Student: What is the target, and where does the binder sit?

Tutor: It is large ribosomal subunit protein uL5 from Prosthecochloris aestuarii. The site consists mostly of loops, with a short helical stretch and a few strand residues.

Student: The target sequence is: MTKKDEKGSNLDIPVSRLAESYKEKVVPALMERFQYKNIMMVPKLTKISINIGVGEAASEPKLLETAMQELAQITGQKPQIRKARKAISNFKLREGQPIGCRVTLRKKYMYEFLDRFVTLAVPRIRDFRGLSNTSFDGRGNYTLGIREQIIFPEIDIDKVPRIQGMDISFVTTARTDEEAFALLSELGMPFKKKNN

The starting design, a 93-residue minibinder, is: MSKIEKILKILDEIAEFLDENPKEGSDVAKELAEKIIEYLEDIKKNGGKFSKEDVEWIKGRLDKVEDEMEEYLDEKEKKELKKLIDKAKKILN

Computed backbone of the complex, before any changes:
Amino acid sequence: MTKKDEKGSNLDIPVSRLAESYKEKVVPALMERFQYKNIMMVPKLTKISINIGVGEAASEPKLLETAMQELAQITGQKPQIRKARKAISNFKLREGQPIGCRVTLRKKYMYEFLDRFVTLAVPRIRDFRGLSNTSFDGRGNYTLGIREQIIFPEIDIDKVPRIQGMDISFVTTARTDEEAFALLSELGMPFKKKNN
Amino acid sequence: MSKIEKILKILDEIAEFLDENPKEGSDVAKELAEKIIEYLEDIKKNGGKFSKEDVEWIKGRLDKVEDEMEEYLDEKEKKELKKLIDKAKKILN
């Protein structure tokens, strides 16, 4: 038992190791590399957004329910239903019609997910050769497509009715893709080695 | 805390509130944006001490706030916050 935890309880959760690594290792490394004049200029990861598109959500509500259950298992949070903003007659979509689900992770949940993602899920990606280094948006944000939800250890393969992909977006305060790449690399994202 | 640090921190807080709960977060974000505008106006009255580099950093963070606004807010909520963001950009020029 730690002596300092007796007042609050033994249930105090320690700070995420990636959150500590950001403050103790990542910030100094980025400061040295980019010569920032101010600590608030150092890029930080703001949130991780995970989106699952379910084109059949309106006609087959069970598919959306399953996607929401799987996303909740992966993230530990209840997903929000995404709805169509405009009607599109060629795709038989109406405004307000469900089209998928999303979770946004911040602070400790964000760092805990990133740690599990890099440590446990990424190694399960088939034919993994490193994360793409060209999926940055030009404004310091990165989006990664996952083809199979079964790479996540939280998913029970025996209960998976179908393979389901998702988009994982890493939103940062970086101004440039170079800064965002350096940030995410220092946080442990296994990018491909630089291209010729 | 320096003036640039305070401004960047508040802009990060605005972006954070916008993605937590658009309805409640939007109201807090507007209050913080008004605080930013007052702070920028006060600095301008005192001689406008931001360098061109600092202005670029502040504008970059305002762009990040706009990205969150477009993602999370409906048209009604966006209209009010957009006015405040545009006003802040104008003061910086």

How should I read the comparisons?

Tutor: The structures are computed, so every effect on binding is a prediction, not a measurement. Mutations are always in the binder. Each mutant is built on the best design so far, the incumbent, and compared with it.

Student: In helix 1, Glu5 hydrogen-bonds to target Asn38 and lies against Met40, while Glu16 forms a salt bridge with target Lys107. What happens to binding with glutamate 5 to leucine and glutamate 16 to tyrosine?

Tutor: Predicted binding decreases, so the starting design stays. The mutant cannot be placed reliably on the target. Losing two carboxylates with polar partners may be the cause, but their effects cannot be separated.

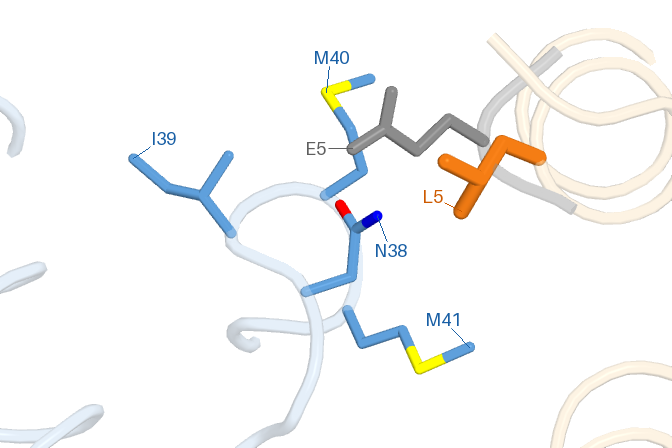
Glutamate 5 to leucine near target Asn38 and Met40, with the old side chain gray, the new one orange and target residues blue. In every panel, a dashed line is a polar contact in that particular model; only those that persist from model to model count as bonds in the text.

Student: Asp19 binds the side chain and backbone of target Arg106. In helix 3, Trp57 rests against target Tyr36, Met41 and Arg175, and Tyr72 hydrogen-bonds to target Lys47. Gain, loss or no change from aspartate 19 to alanine, tryptophan 57 to phenylalanine and tyrosine 72 to glutamate?

Tutor: A predicted gain, and all three carry forward. Ala19 still touches Arg106 without the polar bonds, Phe57 keeps the same neighbors, and Glu72 forms a salt bridge with Arg106. The smaller ring or the new charge pair may help, though this mutant isolates neither.

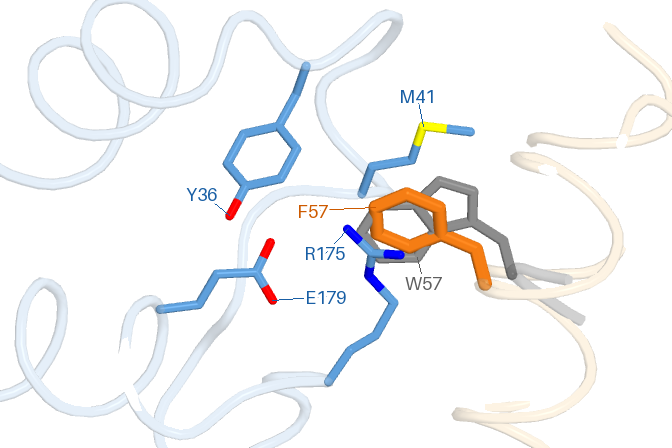
Tryptophan 57 to phenylalanine among target Tyr36, Met41 and Arg175.

Student: Arg61 hydrogen-bonds to the target backbone at Met40, and Lys64 does so at Arg139, Thr172 and Ala174. Do arginine 61 to threonine and lysine 64 to leucine reduce the binder's hold?

Tutor: Yes, the predicted hold is greatly reduced, and both are dropped. No dependable pose emerges. The shorter, uncharged side chains presumably cannot replace those bonds to the backbone.

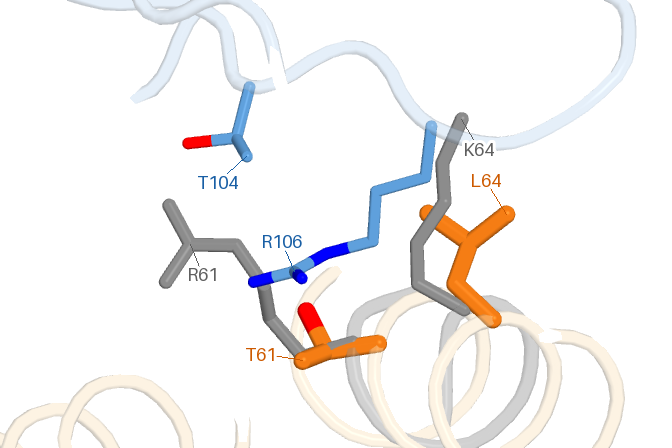
Arginine 61 to threonine and lysine 64 to leucine, with the old binder laid onto the new pose near target Thr104 and Arg106.

Student: Ala19 leans on target Arg106. Does reverting alanine 19 to aspartate improve affinity?

Tutor: No, predicted affinity is steady, and Ala19 stays. Aspartate restores the backbone hydrogen bond and pairs with target Lys47 and Arg106. Those bonds may only repay the cost of stripping water from the charges.

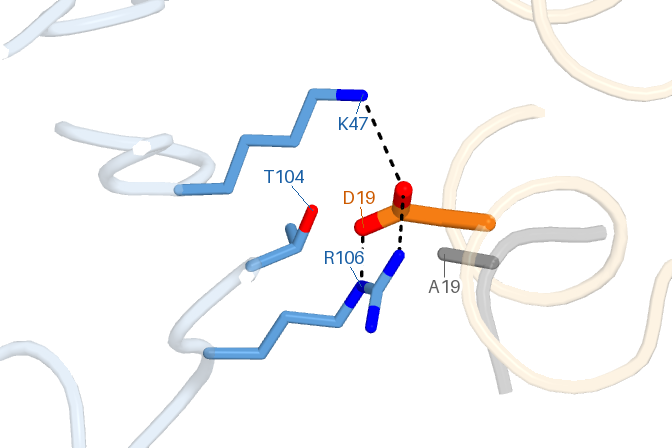
Alanine 19 to aspartate beside target Lys47 and Arg106.

Student: Glu20 pairs with target Lys107, and Glu53 lies against target Lys37. How does the mutant with glutamate 20 to glutamine and glutamate 53 to tyrosine compare?

Tutor: It is predicted to bind much like the incumbent, which stays. Gln20 only grazes Lys107, while Tyr53 hydrogen-bonds to the Lys37 backbone and touches target Met41. The new contacts may offset the lost salt bridge.

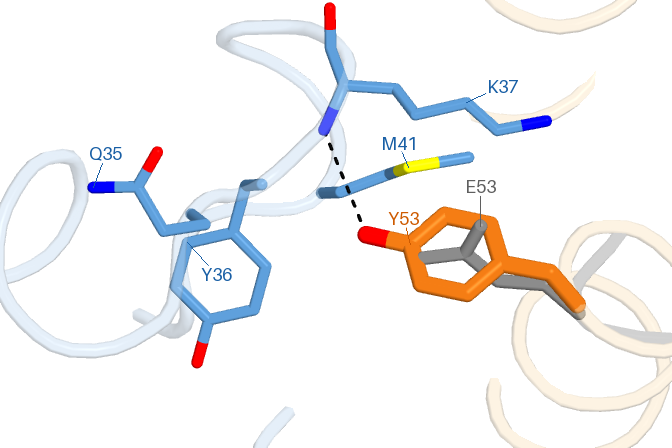
Glutamate 53 to tyrosine near target Lys37 and Met41.

Student: Asp54 just brushes target Met41, and Ala88 in helix 4 has no lasting target contact. What do aspartate 54 to glutamate and alanine 88 to isoleucine do to binding?

Tutor: Modelled binding stays put, and neither is kept. Neither residue gains a partner, which may explain it. Helix 1 gains some contacts and loses others.

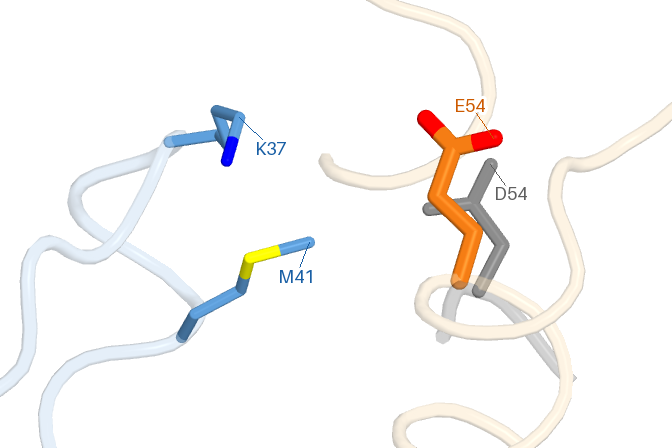
Aspartate 54 to glutamate near target Lys37 and Met41.

Student: Lys9 in helix 1 rests on target Met40. Gain, loss or no change from lysine 9 to arginine?

Tutor: No real change is predicted, so Lys9 stays. Arginine also rests on Met40, though some other helix 1 contacts loosen. Either long side chain seems able to cover the methionine.

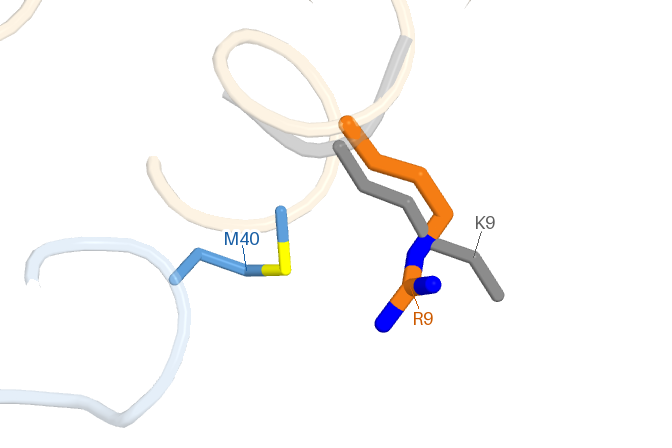
Lysine 9 to arginine beside target Met40.

Student: Neither Ile4 in helix 1 nor Gly60 in helix 3 consistently touches the target. Do isoleucine 4 to valine and glycine 60 to serine weaken the hold?

Tutor: No, the predicted hold becomes firmer, and both carry forward. Val4 skims target Met41, and Ser60 settles against target Arg175. Serine may fill a small gap and steady the helix better than glycine, but its share is not isolated.

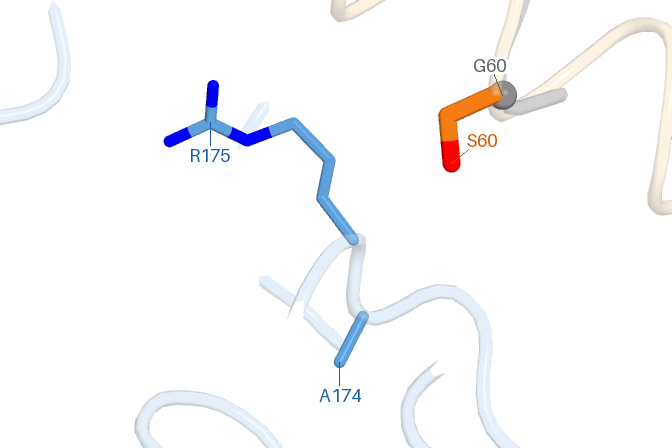
Glycine 60 to serine beside target Ala174 and Arg175.

Student: Phe57 sits among target Tyr36, Met41 and Arg175. Does phenylalanine 57 to tryptophan, on its own, improve affinity?

Tutor: No, predicted affinity drops, so Phe57 stays. Tryptophan touches the same three residues, while binder Lys78 comes near the like-charged target Arg85. The larger ring probably fits less well and nudges the binder.

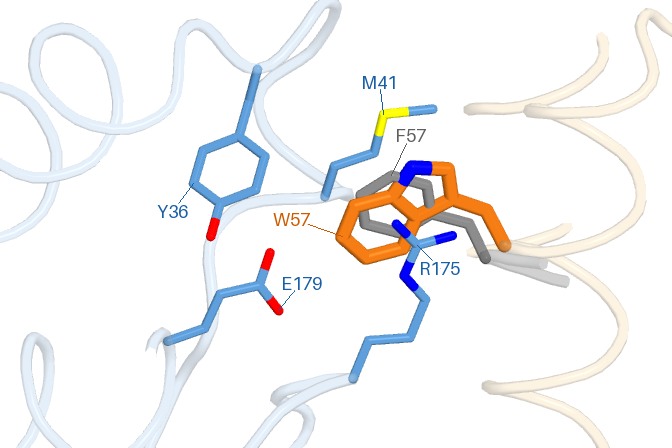
Phenylalanine 57 to tryptophan among target Tyr36, Met41 and Arg175.

Student: Asp12 pairs with target Lys44, Asp63 grazes target Arg139, and Lys64 bonds to the target's loop backbones. Describe binding with aspartate 12 to phenylalanine, aspartate 63 to glutamine and lysine 64 to alanine.

Tutor: This mutant is predicted to bind far more weakly and is discarded. Its placement is too uncertain to read contacts. Both mutants lacking Lys64 fare badly, suggesting an anchor, although neither changes it alone.

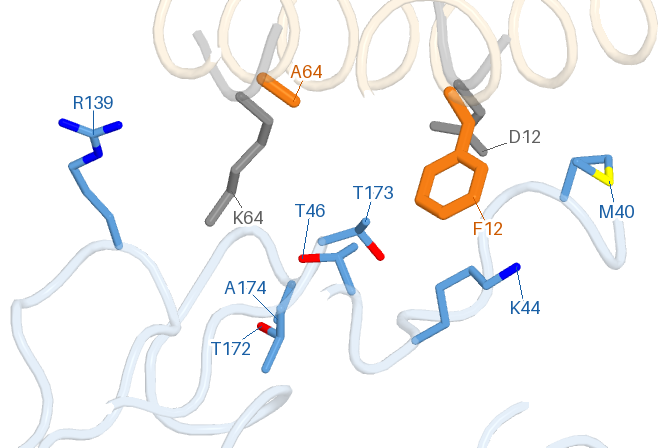
Aspartate 12 to phenylalanine and lysine 64 to alanine, with target Lys44, Arg139, Thr172 and Ala174.

Student: Glu68 in helix 3 bridges target Lys47 and Arg106. What happens with glutamate 68 to aspartate?

Tutor: Predicted binding stays about level, and Glu68 remains. The shorter acid keeps only the Lys47 salt bridge, which may be enough here.

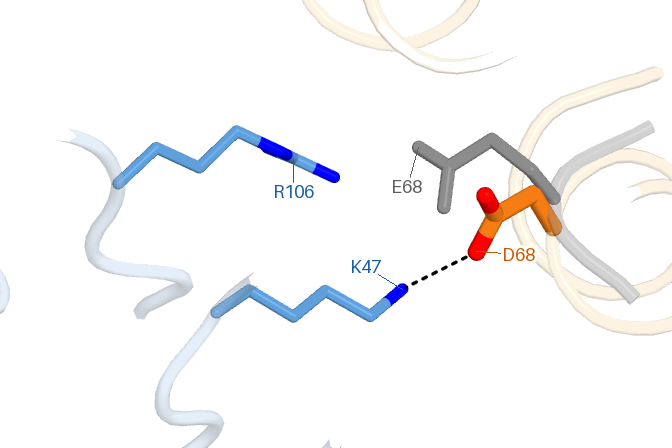
Glutamate 68 to aspartate near target Lys47 and Arg106.

Student: Val4 skims target Met41, while Val28 in helix 2 and Ala88 have no regular target partner. Gain, loss or no change from valine 4 to isoleucine, valine 28 to lysine and alanine 88 to isoleucine?

Tutor: Essentially no predicted change, and none is kept. Ile4 meets Met41 more fully, and the others stay out of contact. Position 4 seems to accept either residue, hinting that Ser60 matters more in the earlier pair.

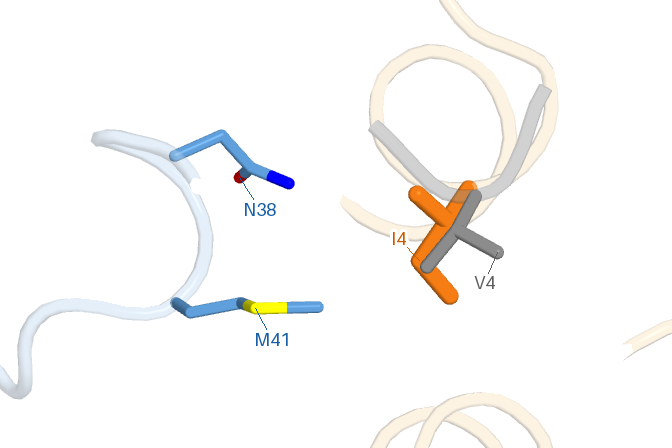
Valine 4 to isoleucine near target Asn38 and Met41.

Student: Asp12 pairs with target Lys44, Glu13 has no stable target contact, and Glu53 now only brushes target Lys37. Do aspartate 12 to tryptophan, glutamate 13 to aspartate and glutamate 53 to aspartate reduce the hold?

Tutor: Yes, the modelled hold falls sharply, so the incumbent stands. Trp12 lies against target Lys44 and Thr46 without a salt bridge, and neither new aspartate engages the target. Binder Leu8 and Lys9 lose target Met40, so the bulky ring may displace helix 1.

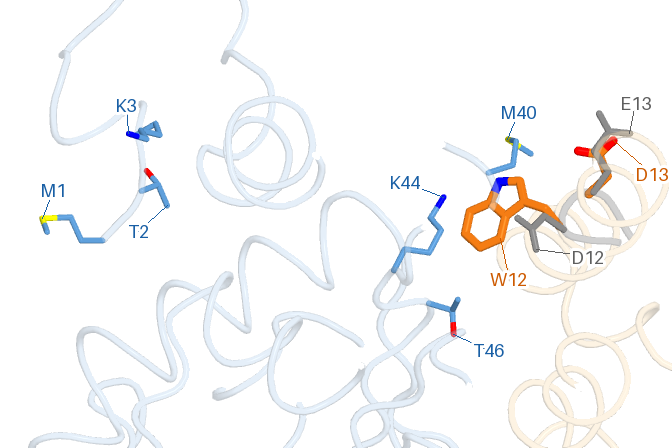
Aspartate 12 to tryptophan and glutamate 13 to aspartate, with target Met40, Lys44 and Thr46.

Student: Asp63 grazes target Arg139, and Glu77 in helix 4 is off the interface. Do aspartate 63 to glutamate and glutamate 77 to lysine improve affinity?

Tutor: No, computed affinity is steady, and neither is adopted. Lys77 finds no partner. Glu63 forms a salt bridge with Arg139, but binder Glu56 loses one with target Arg175, perhaps an even trade.

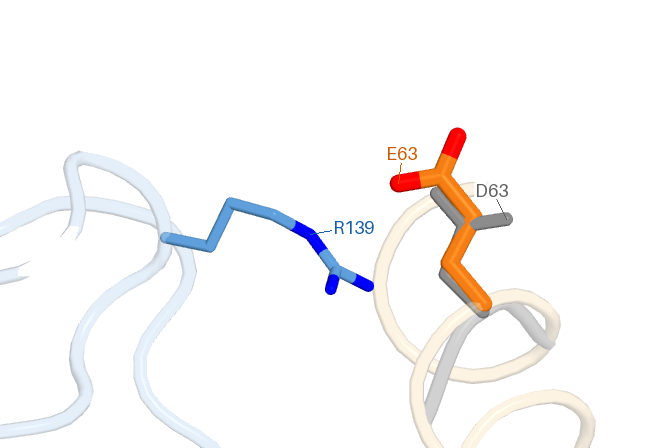
Aspartate 63 to glutamate beside target Arg139.

Student: Phe17 in helix 1 makes no lasting target contact. How does phenylalanine 17 to lysine compare with the incumbent?

Tutor: It is predicted to bind more tightly and becomes the incumbent. Lys17 makes no lasting contact either, so the contacts do not explain the gain.

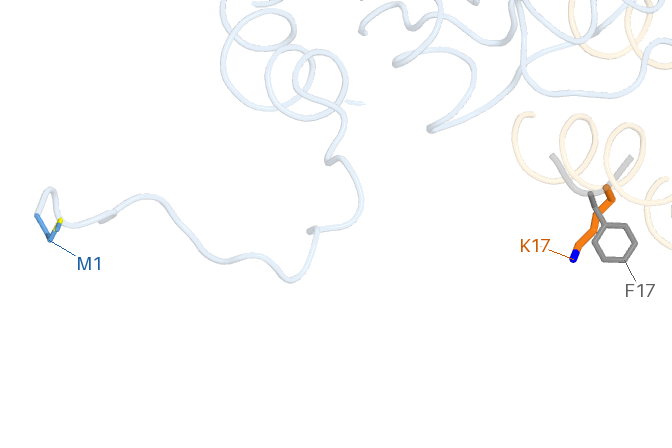
Phenylalanine 17 to lysine, shown with target Met1.

Student: Glu5 lies against target Asn38 and Met40, Glu68 bridges target Lys47 and Arg106, and Glu70 brushes target Arg85. What happens with glutamate 5 to methionine, glutamate 68 to glutamine and glutamate 70 to tyrosine?

Tutor: Predicted binding decreases greatly, and all are dropped. Met5 keeps the same neighbors, Gln68 loses both salt bridges, and Tyr70 is out of contact. Binder Glu71 also loses its bridge to target Arg102. Removing three negative charges probably suits this basic surface poorly.

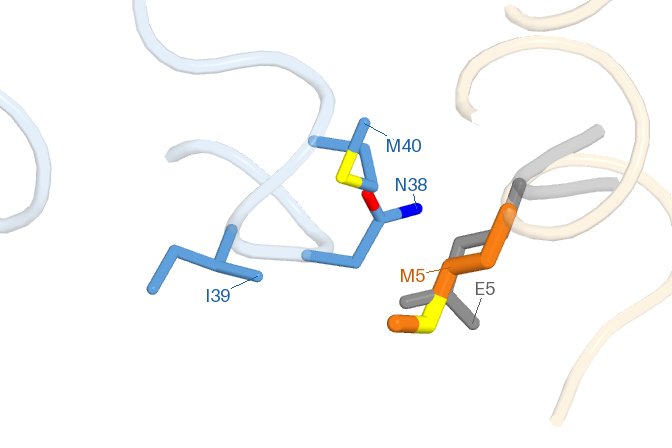
Glutamate 5 to methionine near target Asn38 and Met40.

Student: Phe57 touches target Tyr36, Met41 and Arg175, Ser60 also meets Arg175, and Asp67 pairs with target Arg139. Gain, loss or no change from phenylalanine 57 to tryptophan, serine 60 to glycine and aspartate 67 to glutamate?

Tutor: A large predicted loss, so none is kept. Trp57 and Glu67 retain their partners, but Gly60 and binder Glu56 lose their links to Arg175. Tryptophan is unfavorable alone, and a looser grip on Arg175 may add to that.

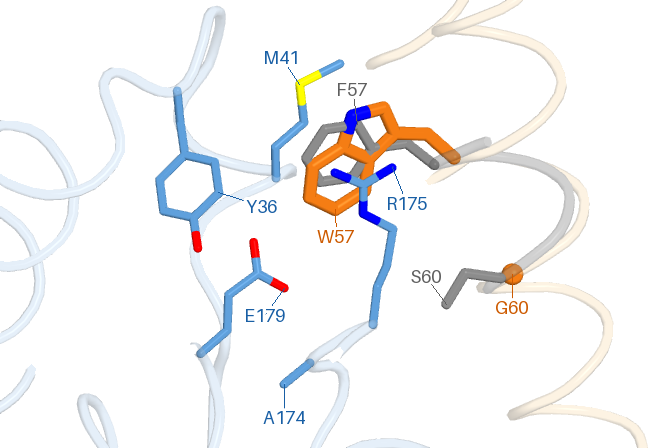
Phenylalanine 57 to tryptophan and serine 60 to glycine, with target Tyr36, Met41 and Arg175.

Student: Asp63 still grazes target Arg139. Does aspartate 63 to glutamate alone reduce the hold?

Tutor: Yes, the predicted hold is reduced, and Asp63 stays. Glu63 again forms a salt bridge with Arg139, so the contacts do not account for the loss. Neither mutant carrying it comes out ahead.

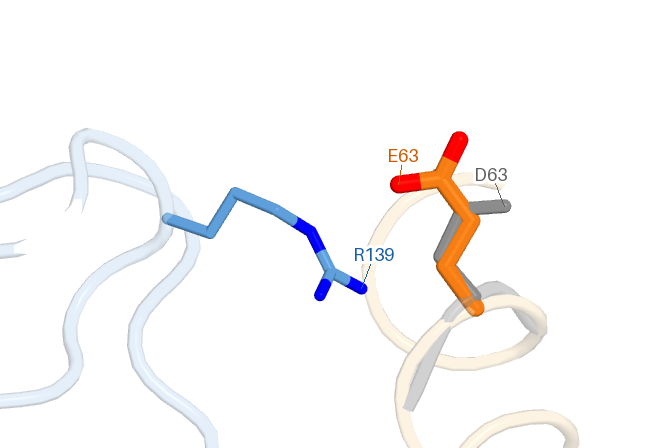
Aspartate 63 to glutamate next to target Arg139.

Student: Which design is best overall?

Tutor: The one carrying Val4, Lys17, Ala19, Phe57, Ser60 and Glu72. It is predicted to bind far better than the start, with a confidently modelled interface. Its sequence is: MSKVEKILKILDEIAEKLAENPKEGSDVAKELAEKIIEYLEDIKKNGGKFSKEDVEFIKSRLDKVEDEMEEELDEKEKKELKKLIDKAKKILN

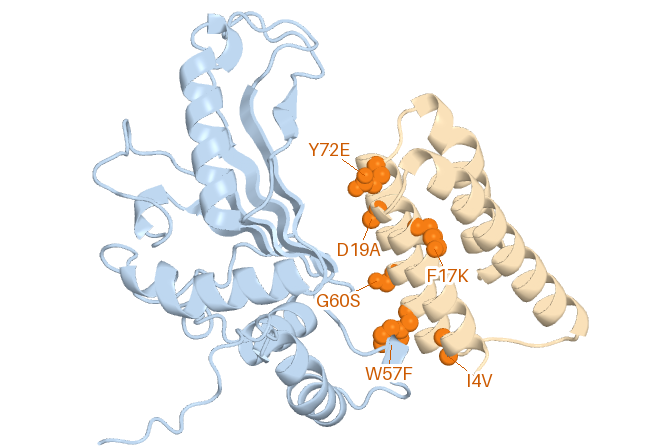
The final complex, with the target pale blue, the binder pale orange and side chains that differ from the start as orange spheres.

Student: What does this target want from a binder?

Tutor: The predictions favor acidic side chains along helices 1 and 3, facing the target's lysines and arginines. Binder Asp12 meets target Lys44, binder Glu16 and Glu20 meet target Lys107, and binder Asp54, Glu56 and Asp67 meet target Lys37, Arg175 and Arg139 respectively. Binder Glu68, Glu71 and Glu72 cover target Lys47, Arg102 and Arg106.

They also favor phenylalanine over tryptophan at binder position 57, with Ser60 nearby against target Arg175, and binder Val4, Leu8 and Lys9 covering target Met40 and Met41. Binder Arg61 and Lys64 appear to serve as long, positive hydrogen-bond donors to the target backbone.

The predictions argue against replacing those donors, putting a bulky aromatic at position 12 or neutralizing several interface acids, though that evidence comes from combined mutations. An extra salt bridge, as at position 19 or 63, does not by itself promise tighter predicted binding.